# Design review: a nanobody against a DUF4912 domain protein

The target is a DUF4912 domain-containing protein from Neobacillus.

Target sequence: MIQEMPIKGELKAKLVTPQKMFLYWDASDIPKKIIQSFFHLNFDKLVPIVRIYDVTEIIFNGKNAHHFYEVSISYQQGFWFIKGLTANRSYVAELGVYVSETSFFPIFRSTCIHTPSADIPLSNELYQDVLQFKRYEEEPPKWRDYVSTYSYYVEKNRPEENNA

The binder is a nanobody of 124 residues, numbered straight along the chain.

Starting binder: QVQLQESGGGLEQAGDSLRLSCAASGLTFRIYATGWFRQAPGKEREFVAYIISPGGSTYYTNSVKGRFTISRDNAKNTVYLQMNSLKPEDTAVYYCARLRLLTYDTSESEYAYWGQGTQVTVSS

The predicted pose of the binder on its target:
Amino acid sequence: MIQEMPIKGELKAKLVTPQKMFLYWDASDIPKKIIQSFFHLNFDKLVPIVRIYDVTEIIFNGKNAHHFYEVSISYQQGFWFIKGLTANRSYVAELGVYVSETSFFPIFRSTCIHTPSADIPLSNELYQDVLQFKRYEEEPPKWRDYVSTYSYYVEKNRPEENNA
Amino acid sequence: QVQLQESGGGLEQAGDSLRLSCAASGLTFRIYATGWFRQAPGKEREFVAYIISPGGSTYYTNSVKGRFTISRDNAKNTVYLQMNSLKPEDTAVYYCARLRLLTYDTSESEYAYWGQGTQVTVSS
Repeated sequence: MIQEMPIKGELKAKLVTPQKMFLYWDASDIPKKIIQSFFHLNFDKLVPIVRIYDVTEIIFNGKNAHHFYEVSISYQQGFWFIKGLTANRSYVAELGVYVSETSFFPIFRSTCIHTPSADIPLSNELYQDVLQFKRYEEEPPKWRDYVSTYSYYVEKNRPEENNA
Repeated sequence: QVQLQESGGGLEQAGDSLRLSCAASGLTFRIYATGWFRQAPGKEREFVAYIISPGGSTYYTNSVKGRFTISRDNAKNTVYLQMNSLKPEDTAVYYCARLRLLTYDTSESEYAYWGQGTQVTVSS
């Protein structure tokens, strides 16, 4: 079964500042087709989840991150900001859904993103890259009264997850 | 196991405000959906509002939009229902509940964990 290999290239991540990343994707029908095919569930009725894994100095296998953060998002919005990243770390993002009470199914996975050391000043090239995303942060979506476009990364010790 | 306890019910006059709390204890997930339901005398239990945390997505049944606000205090593991501009038709036992599968579903059959309820009575 290829259901355990998240698709790469559809979920993109870029640093906005040394402590903030911008996640973005095309809101295609790929997740709907995958979820219907593998689980006979309707993706439109499931809550899309982004997970951010701290994978510093490991080869990430989907389960071996030091910590991870998860947040519900709007798939149709096509972007999300993560603030409060730690300097000198490596992160991978996944977009997916829970297909049962405890089983998260990753659909998309980003490339690894590296935060710089706190002692390294933001370069002009990195600053120019960040400016291209500023319009998304300053134009809040209007389709839900309480939908946020960002969240703060919170490191937690999590119990070992049950992979039933 | 998640255990839920509502509090904050009482007797109010029409036009007044009341805040309900839903405290969770036991094993909890970082991401979850909590809903409020109510059951008026002689009626079936009906959906009122839900919140998905973190992310903050909310949804309200039409009869309470603009009057009720659902919110969460992550540090206290508590969900609130702020009820403003109360009407006699809001009289009911209010229940908080959590979804079994993380969906946008408002059907009570999809909620696995329930509190015992708190009475709200609104007099004219």

## The site and the starting interface

The binding site is a mostly nonpolar patch with acidic residues around it. Target strands supply I49, the run F68 to S72, and Y98. Loops add L46, V47 and P48 on one side, V99, S100 and E101 on another, and the stretch around Y146.

All three binding loops of the nanobody take part. In CDR1, I31 lies against I49, E70, V71 and S72. In CDR2, I52 rests on V47, while P54 touches V71 and hydrogen-bonds with S72 through its backbone. CDR3 does the most: L101 covers L46, V99 and S100; L102 sits on V47 and I49; Y104 covers L46, V47 and P48; and Y113 contacts and hydrogen-bonds to E101. L102 and Y104 also pair backbone to backbone with V47 and K45.

Every structure and every outcome below is a computer prediction; none has been tested at the bench. Each round changes the running best, which at first is the starting binder.

## R30F with G55Y

This round places two large aromatics, one in CDR1 and one in CDR2. On the binder, R30 only grazes the target's F68 and E70, and G55 has light contact with V71, S72, W80 and Y146.

The binder with R30F and G55Y is predicted to underperform the running best by a wide margin, so neither mutation is kept. The model no longer settles on a reliable placement. The old contacts are too slight to explain so large a drop, and the pair cannot be separated.

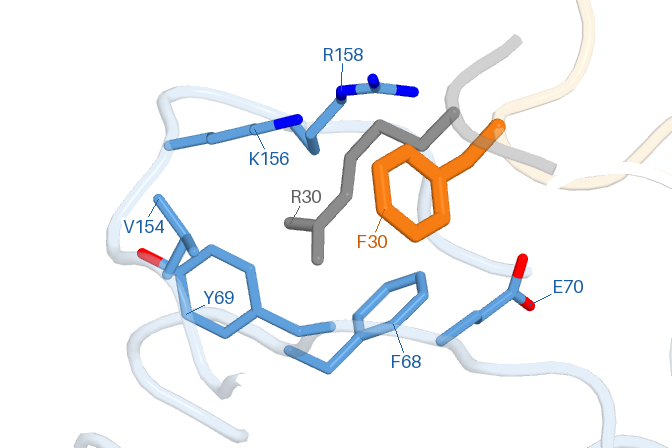
Close-up of R30F, with the old side chain gray, the new one orange and target residues including F68, E70 and K156 blue. Here and below, any dashes link polar atoms that lie close in one sampled model; only those that persist from model to model count as bonds in the text.

## G56S with T58P

Both mutations are in CDR2. G56 lightly touches the target's S72 and Y146, and T58 brushes Y146.

For binding to the target, the pair is predicted to be strongly harmful, and the running best stands. Again the binder has no trustworthy docked position. The contacts do not say why, or which mutation matters more.

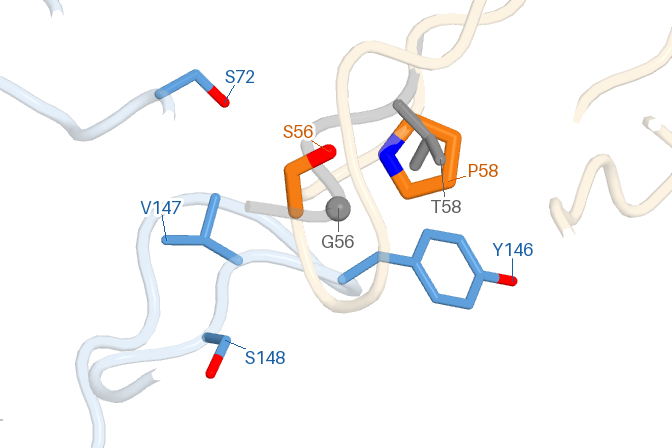
Close-up of G56S and T58P, laid onto the earlier design's pose, near target residues S72, Y146 and V147.

## Y104F

This mutation removes only a hydroxyl. Y104, in CDR3, covers the target's L46, V47 and P48 and pairs with K45 through its backbone.

This binder, carrying Y104F, is predicted to underperform the running best in binding the target, and by a lot. It is dropped. The modelled pose is lost, so there are no new contacts to read. Phenylalanine keeps the aromatic ring, and no hydrogen bond from the tyrosine side chain is seen, so the contacts leave this result unexplained.

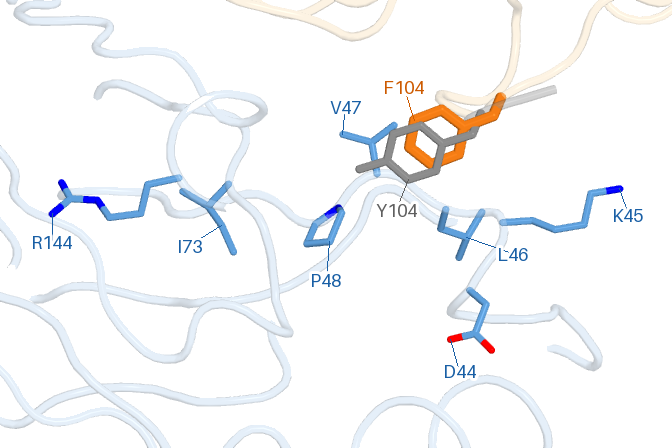
Close-up of Y104F beside target residues K45, L46, V47 and P48.

## Y104K

The same tyrosine, with the same contacts to L46, V47 and P48, now becomes a lysine.

Predicted affinity class for Y104K: badly compromised. The running best is unchanged, and the model cannot place the variant with confidence. A charged, flexible chain probably suits this nonpolar surface poorly, and the target's own K45 is close by.

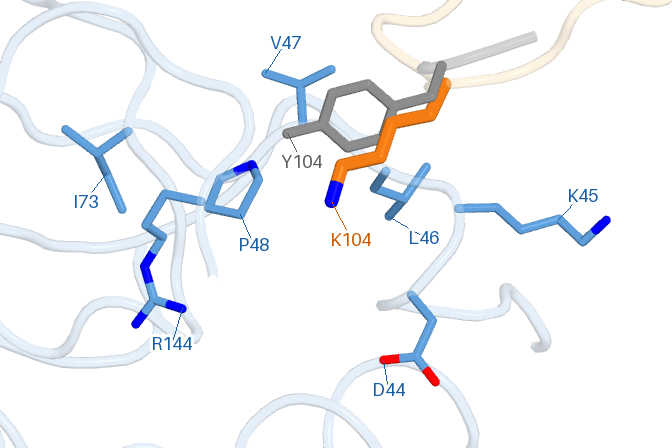
Close-up of Y104K beside target residues K45, L46, V47 and P48.

## P54L with G56Q

P54 touches the target's V71 and makes backbone hydrogen bonds with S72. Its neighbor G56 lightly touches S72 and Y146. Both gain larger side chains here.

The binder with P54L and G56Q is expected to fall far short of the running best, and it is set aside. No dependable pose emerges. Added bulk in a closely fitted loop may be the trouble, but the two mutations cannot be told apart.

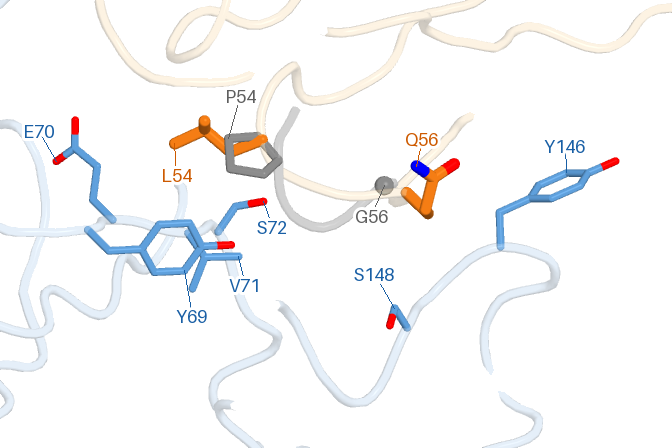
Close-up of P54L and G56Q, laid onto the earlier design's pose, near target residues V71, S72 and Y146.

## P54G

Here P54 changes alone, from proline to glycine. The contacts at stake are again V71 and the backbone hydrogen bonds with S72.

For binding to the target, P54G is predicted to be very harmful, so P54 stays. The predicted complex loses its definition. Glycine has no side chain to rest on V71, which is a likely part of the cost.

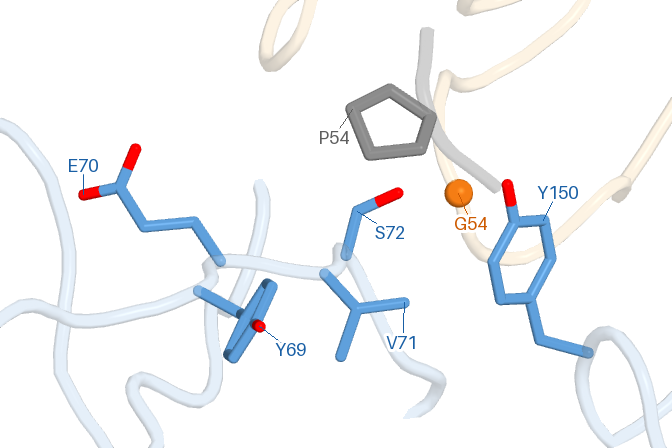
Close-up of P54G near target residues V71, S72 and Y150.

## F29S with I31T

Two CDR1 residues become smaller and more polar. F29 just reaches the target's E101, while I31 lies against I49, E70, V71 and S72.

This binder, carrying F29S and I31T, is predicted to outperform the running best in binding the target. Both mutations are carried forward. The pose shifts: T31 still touches I49 and now hydrogen-bonds to E70 through both its backbone and its side chain, while S29 skims Y98 and E101. A small polar group beside an acidic residue is a plausible gain, though the pair shares the credit.

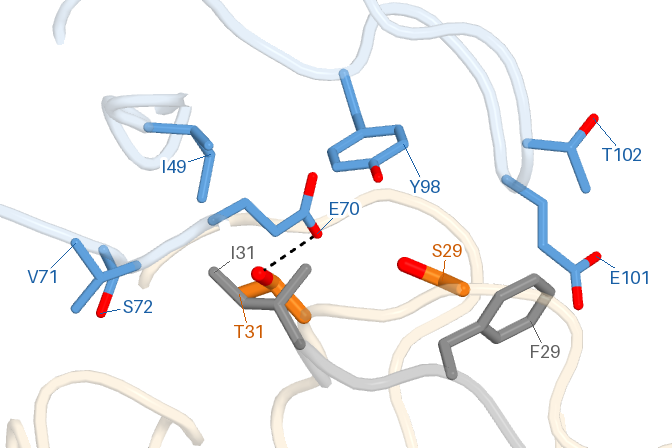
Close-up of I31T and F29S near target residues I49, E70, Y98 and E101.

## L102K

L102, in CDR3, rests on the target's V47 and I49 and pairs with V47 through its backbone. The mutation puts a positive charge there.

Predicted affinity class for L102K: heavily compromised. The leucine stays, and the variant has no credible pose. Burying a charge against two nonpolar residues is the probable problem.

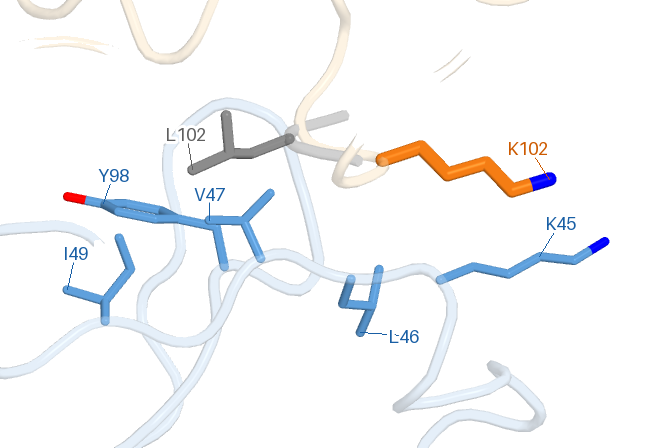
Close-up of L102K, laid onto the earlier design's pose, near target residues V47, I49 and Y98.

## L102V

This is a gentler change at the same leucine, still nonpolar but shorter, facing the same V47 and I49.

The binder with L102V is nevertheless predicted to be much weaker than the running best, and it is not kept. The model again fails to fix the binder in place. Valine is smaller, so it probably fills the space over V47 and I49 less well.

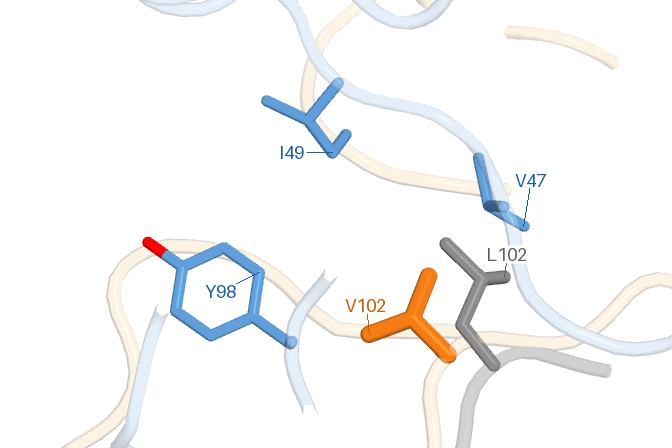
Close-up of L102V near target residues V47, I49 and Y98.

## T31R

T31 touches the target's I49 and hydrogen-bonds to E70. Arginine brings length and a positive charge toward that acid.

For binding to the target, T31R is predicted to be markedly harmful, and T31 remains. R31 does form a salt bridge with E70 and reaches Y98, and P54 picks up contact with I49 and E70. However, R31 loses its own contact with I49, R30 comes away from F68 and E70, and the new charge sits near the target's R51. That repulsion may outweigh the salt bridge.

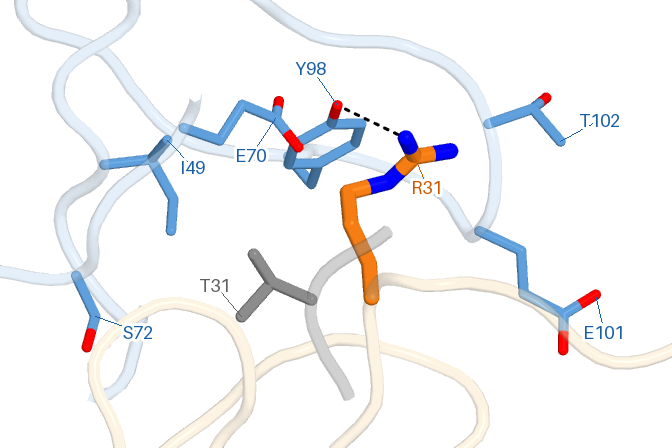
Close-up of T31R near target residues I49, E70, Y98 and E101.

## R30Y

In the running best, R30 lies against the target's F68, E70 and K156. Tyrosine replaces its charge with an aromatic ring.

This binder, carrying R30Y, is predicted to match the running best in binding the target. With no gain to show, it is not adopted. Y30 keeps contact with E70 only, and the pose shifts. The arginine's charge therefore seems dispensable here, perhaps because the aromatic ring compensates.

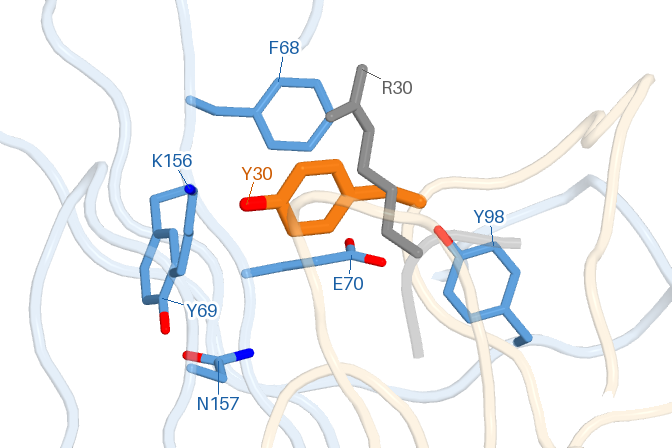
Close-up of R30Y near target residues F68, E70 and K156.

## T31N

Asparagine is another small polar residue. The threonine it replaces contacts I49 and hydrogen-bonds to E70.

Predicted affinity class for T31N: severely compromised, so T31 is retained. N31 hydrogen-bonds to E70 and Y98 and touches Y98, but it gives up I49, as R31 does. R30 also leaves E70, while T103 gains L46. Losing the nonpolar contact with I49 is a reasonable, if partial, explanation.

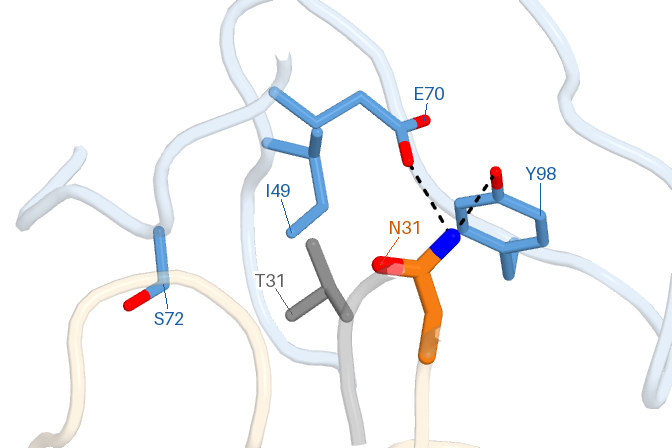
Close-up of T31N near target residues I49, E70, S72 and Y98.

## I52V

I52, in CDR2, rests on the target's V47. Valine trims it slightly and keeps it nonpolar.

The binder with I52V is predicted to outbind the running best, and V52 is carried forward. It still touches V47. The pose shifts, and R100 in CDR3 gains a salt bridge with E101. That opposite-charge pairing may account for the improvement better than anything at position 52 itself.

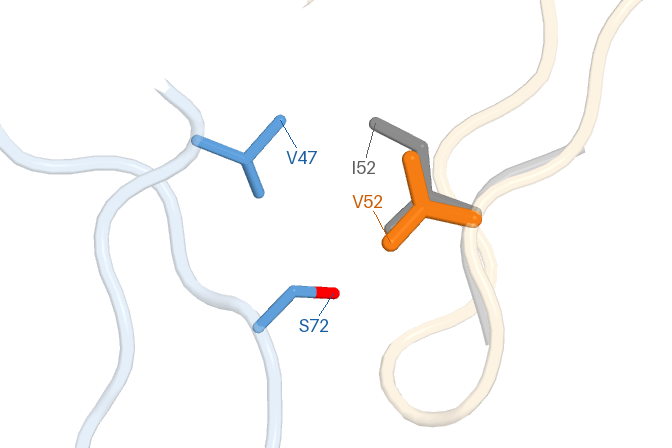
Close-up of I52V near target residues V47 and S72.

## Y104K in the V52 binder

The lysine mutation returns in the updated binder, where Y104 still covers L46, V47 and P48 and pairs with K45.

For binding to the target, Y104K is again predicted to be highly damaging, and Y104 stays. This time the contacts can be read. The backbone pairing with K45 survives, but K104 loses all three nonpolar neighbors. R30 also loses a hydrogen bond to the backbone of F68, while V52 gains contact with S72. A charged chain appears to be a poor replacement for the tyrosine's broad nonpolar contact.

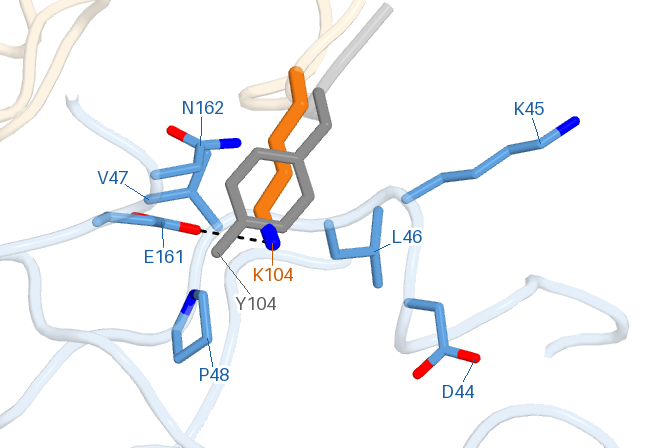
Close-up of Y104K in the updated binder near target residues K45, L46, V47 and P48.

## L101F with Y104D

L101 covers the target's L41, L46, V99 and S100, and Y104 contacts L46, V47 and P48. One becomes larger and aromatic, the other small and acidic.

This binder, carrying L101F and Y104D, is predicted to underperform the running best in binding the target by a large margin. Both mutations are discarded, and the model offers no reliable pose. An acid facing nonpolar residues is a likely liability, but the part played by L101F is unknown.

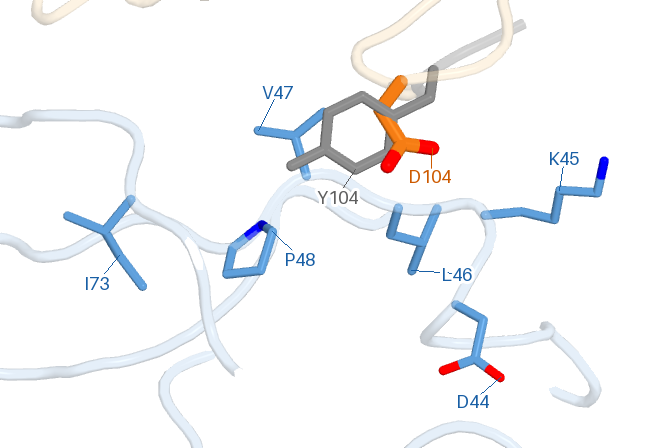
Close-up of Y104D near target residues K45, L46, V47 and P48.

## L27I with Y113V

L27 has no lasting contact with the target. Y113, in CDR3, both touches and hydrogen-bonds to E101.

Predicted affinity class for L27I with Y113V: deeply compromised, and neither is kept. V113 no longer meets the target. T28 and R100 also lose contacts with E101, and R30 loses its bond to the backbone of F68; S29 gains one to the backbone of E101. Valine cannot hydrogen-bond through its side chain, which fits the weaker hold on E101, though L27I is not ruled out as a contributor.

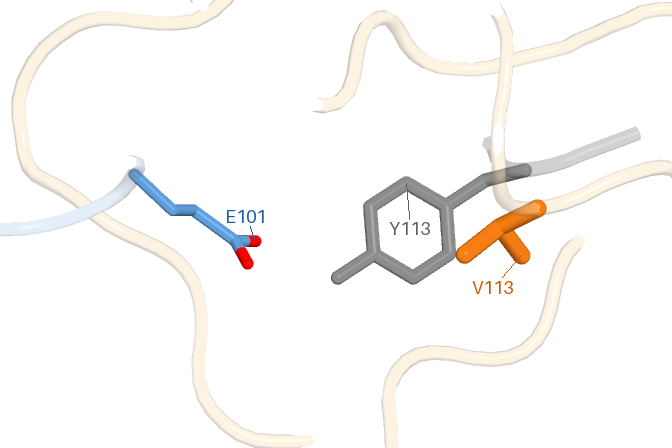
Close-up of Y113V near target residue E101.

## S57Y

S57, at the edge of CDR2, only brushes the target's V147. Tyrosine is far larger and aromatic.

The binder with S57Y is predicted to be stronger than the running best, and Y57 is carried forward. It now lies against Y146, at the price of a hydrogen bond from T28 to E101. Contact between two aromatic residues probably more than repays that loss.

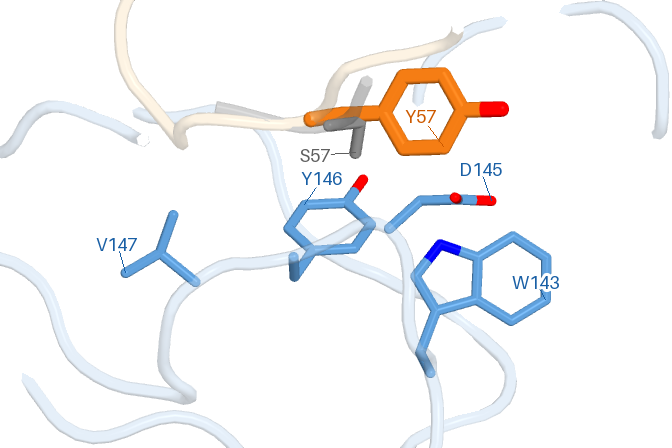
Close-up of S57Y near target residues D145, Y146 and V147.

## T31R with L102F

T31 contacts I49 and E70 and hydrogen-bonds to E70. L102 sits on V47 and I49. Both receive larger side chains.

For binding to the target, the pair is predicted to be profoundly harmful, and the running best is unchanged. The docked arrangement becomes unreliable. T31R is already costly alone in an earlier background, so the share due to L102F stays open.

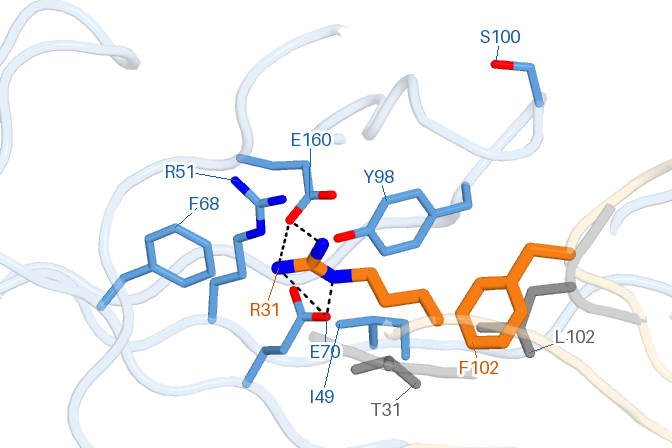
Close-up of T31R and L102F near target residues I49, R51, E70 and Y98.

## The best binder

The overall best carries F29S, I31T, I52V and S57Y, and it is predicted to bind far better than the starting design.

Final binder: QVQLQESGGGLEQAGDSLRLSCAASGLTSRTYATGWFRQAPGKEREFVAYIVSPGGYTYYTNSVKGRFTISRDNAKNTVYLQMNSLKPEDTAVYYCARLRLLTYDTSESEYAYWGQGTQVTVSS

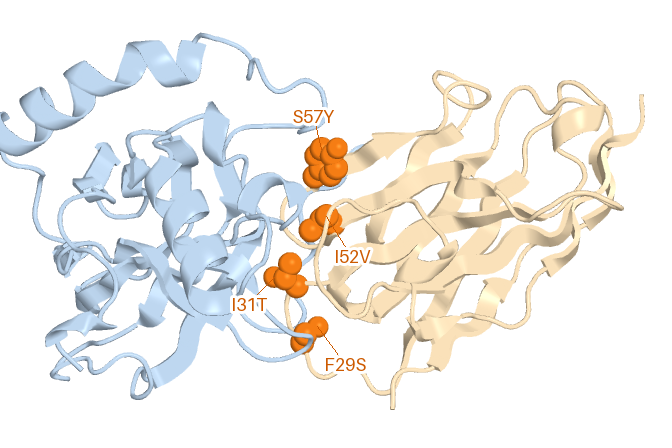
The whole final complex, with the target pale blue, the binder pale orange and the side chains that differ from the start shown as orange spheres.

## What this target wants from a binder

The predictions favor a nonpolar CDR3 center. Position 102 wants leucine over V47 and I49: lysine and the shorter valine both fail alone, while phenylalanine is tried only alongside T31R. Position 104 wants tyrosine over L46, V47 and P48. Even phenylalanine fails there, for reasons the contacts do not show. L101 is best left alone, although its only replacement comes together with Y104D.

In CDR2, they favor proline at 54, valine at 52 and an aromatic at 57 to meet Y146. Glycine at 54 is costly by itself; leucine there is tested only with G56Q.

In CDR1, position 31 wants a small side chain that can both touch I49 and hydrogen-bond to E70. Threonine does this, though its gain over isoleucine arrives with F29S. Arginine and asparagine keep a bond to E70 but lose I49, and both fare much worse. Position 30 is more tolerant, since arginine and tyrosine come out level.

Around E101, the favored partners are R100, which can form a salt bridge, and Y113, which can hydrogen-bond, though Y113V is never tested alone. The main thing to avoid is charge against the nonpolar patch. The second is assuming that one new salt bridge or hydrogen bond will make up for lost contact elsewhere.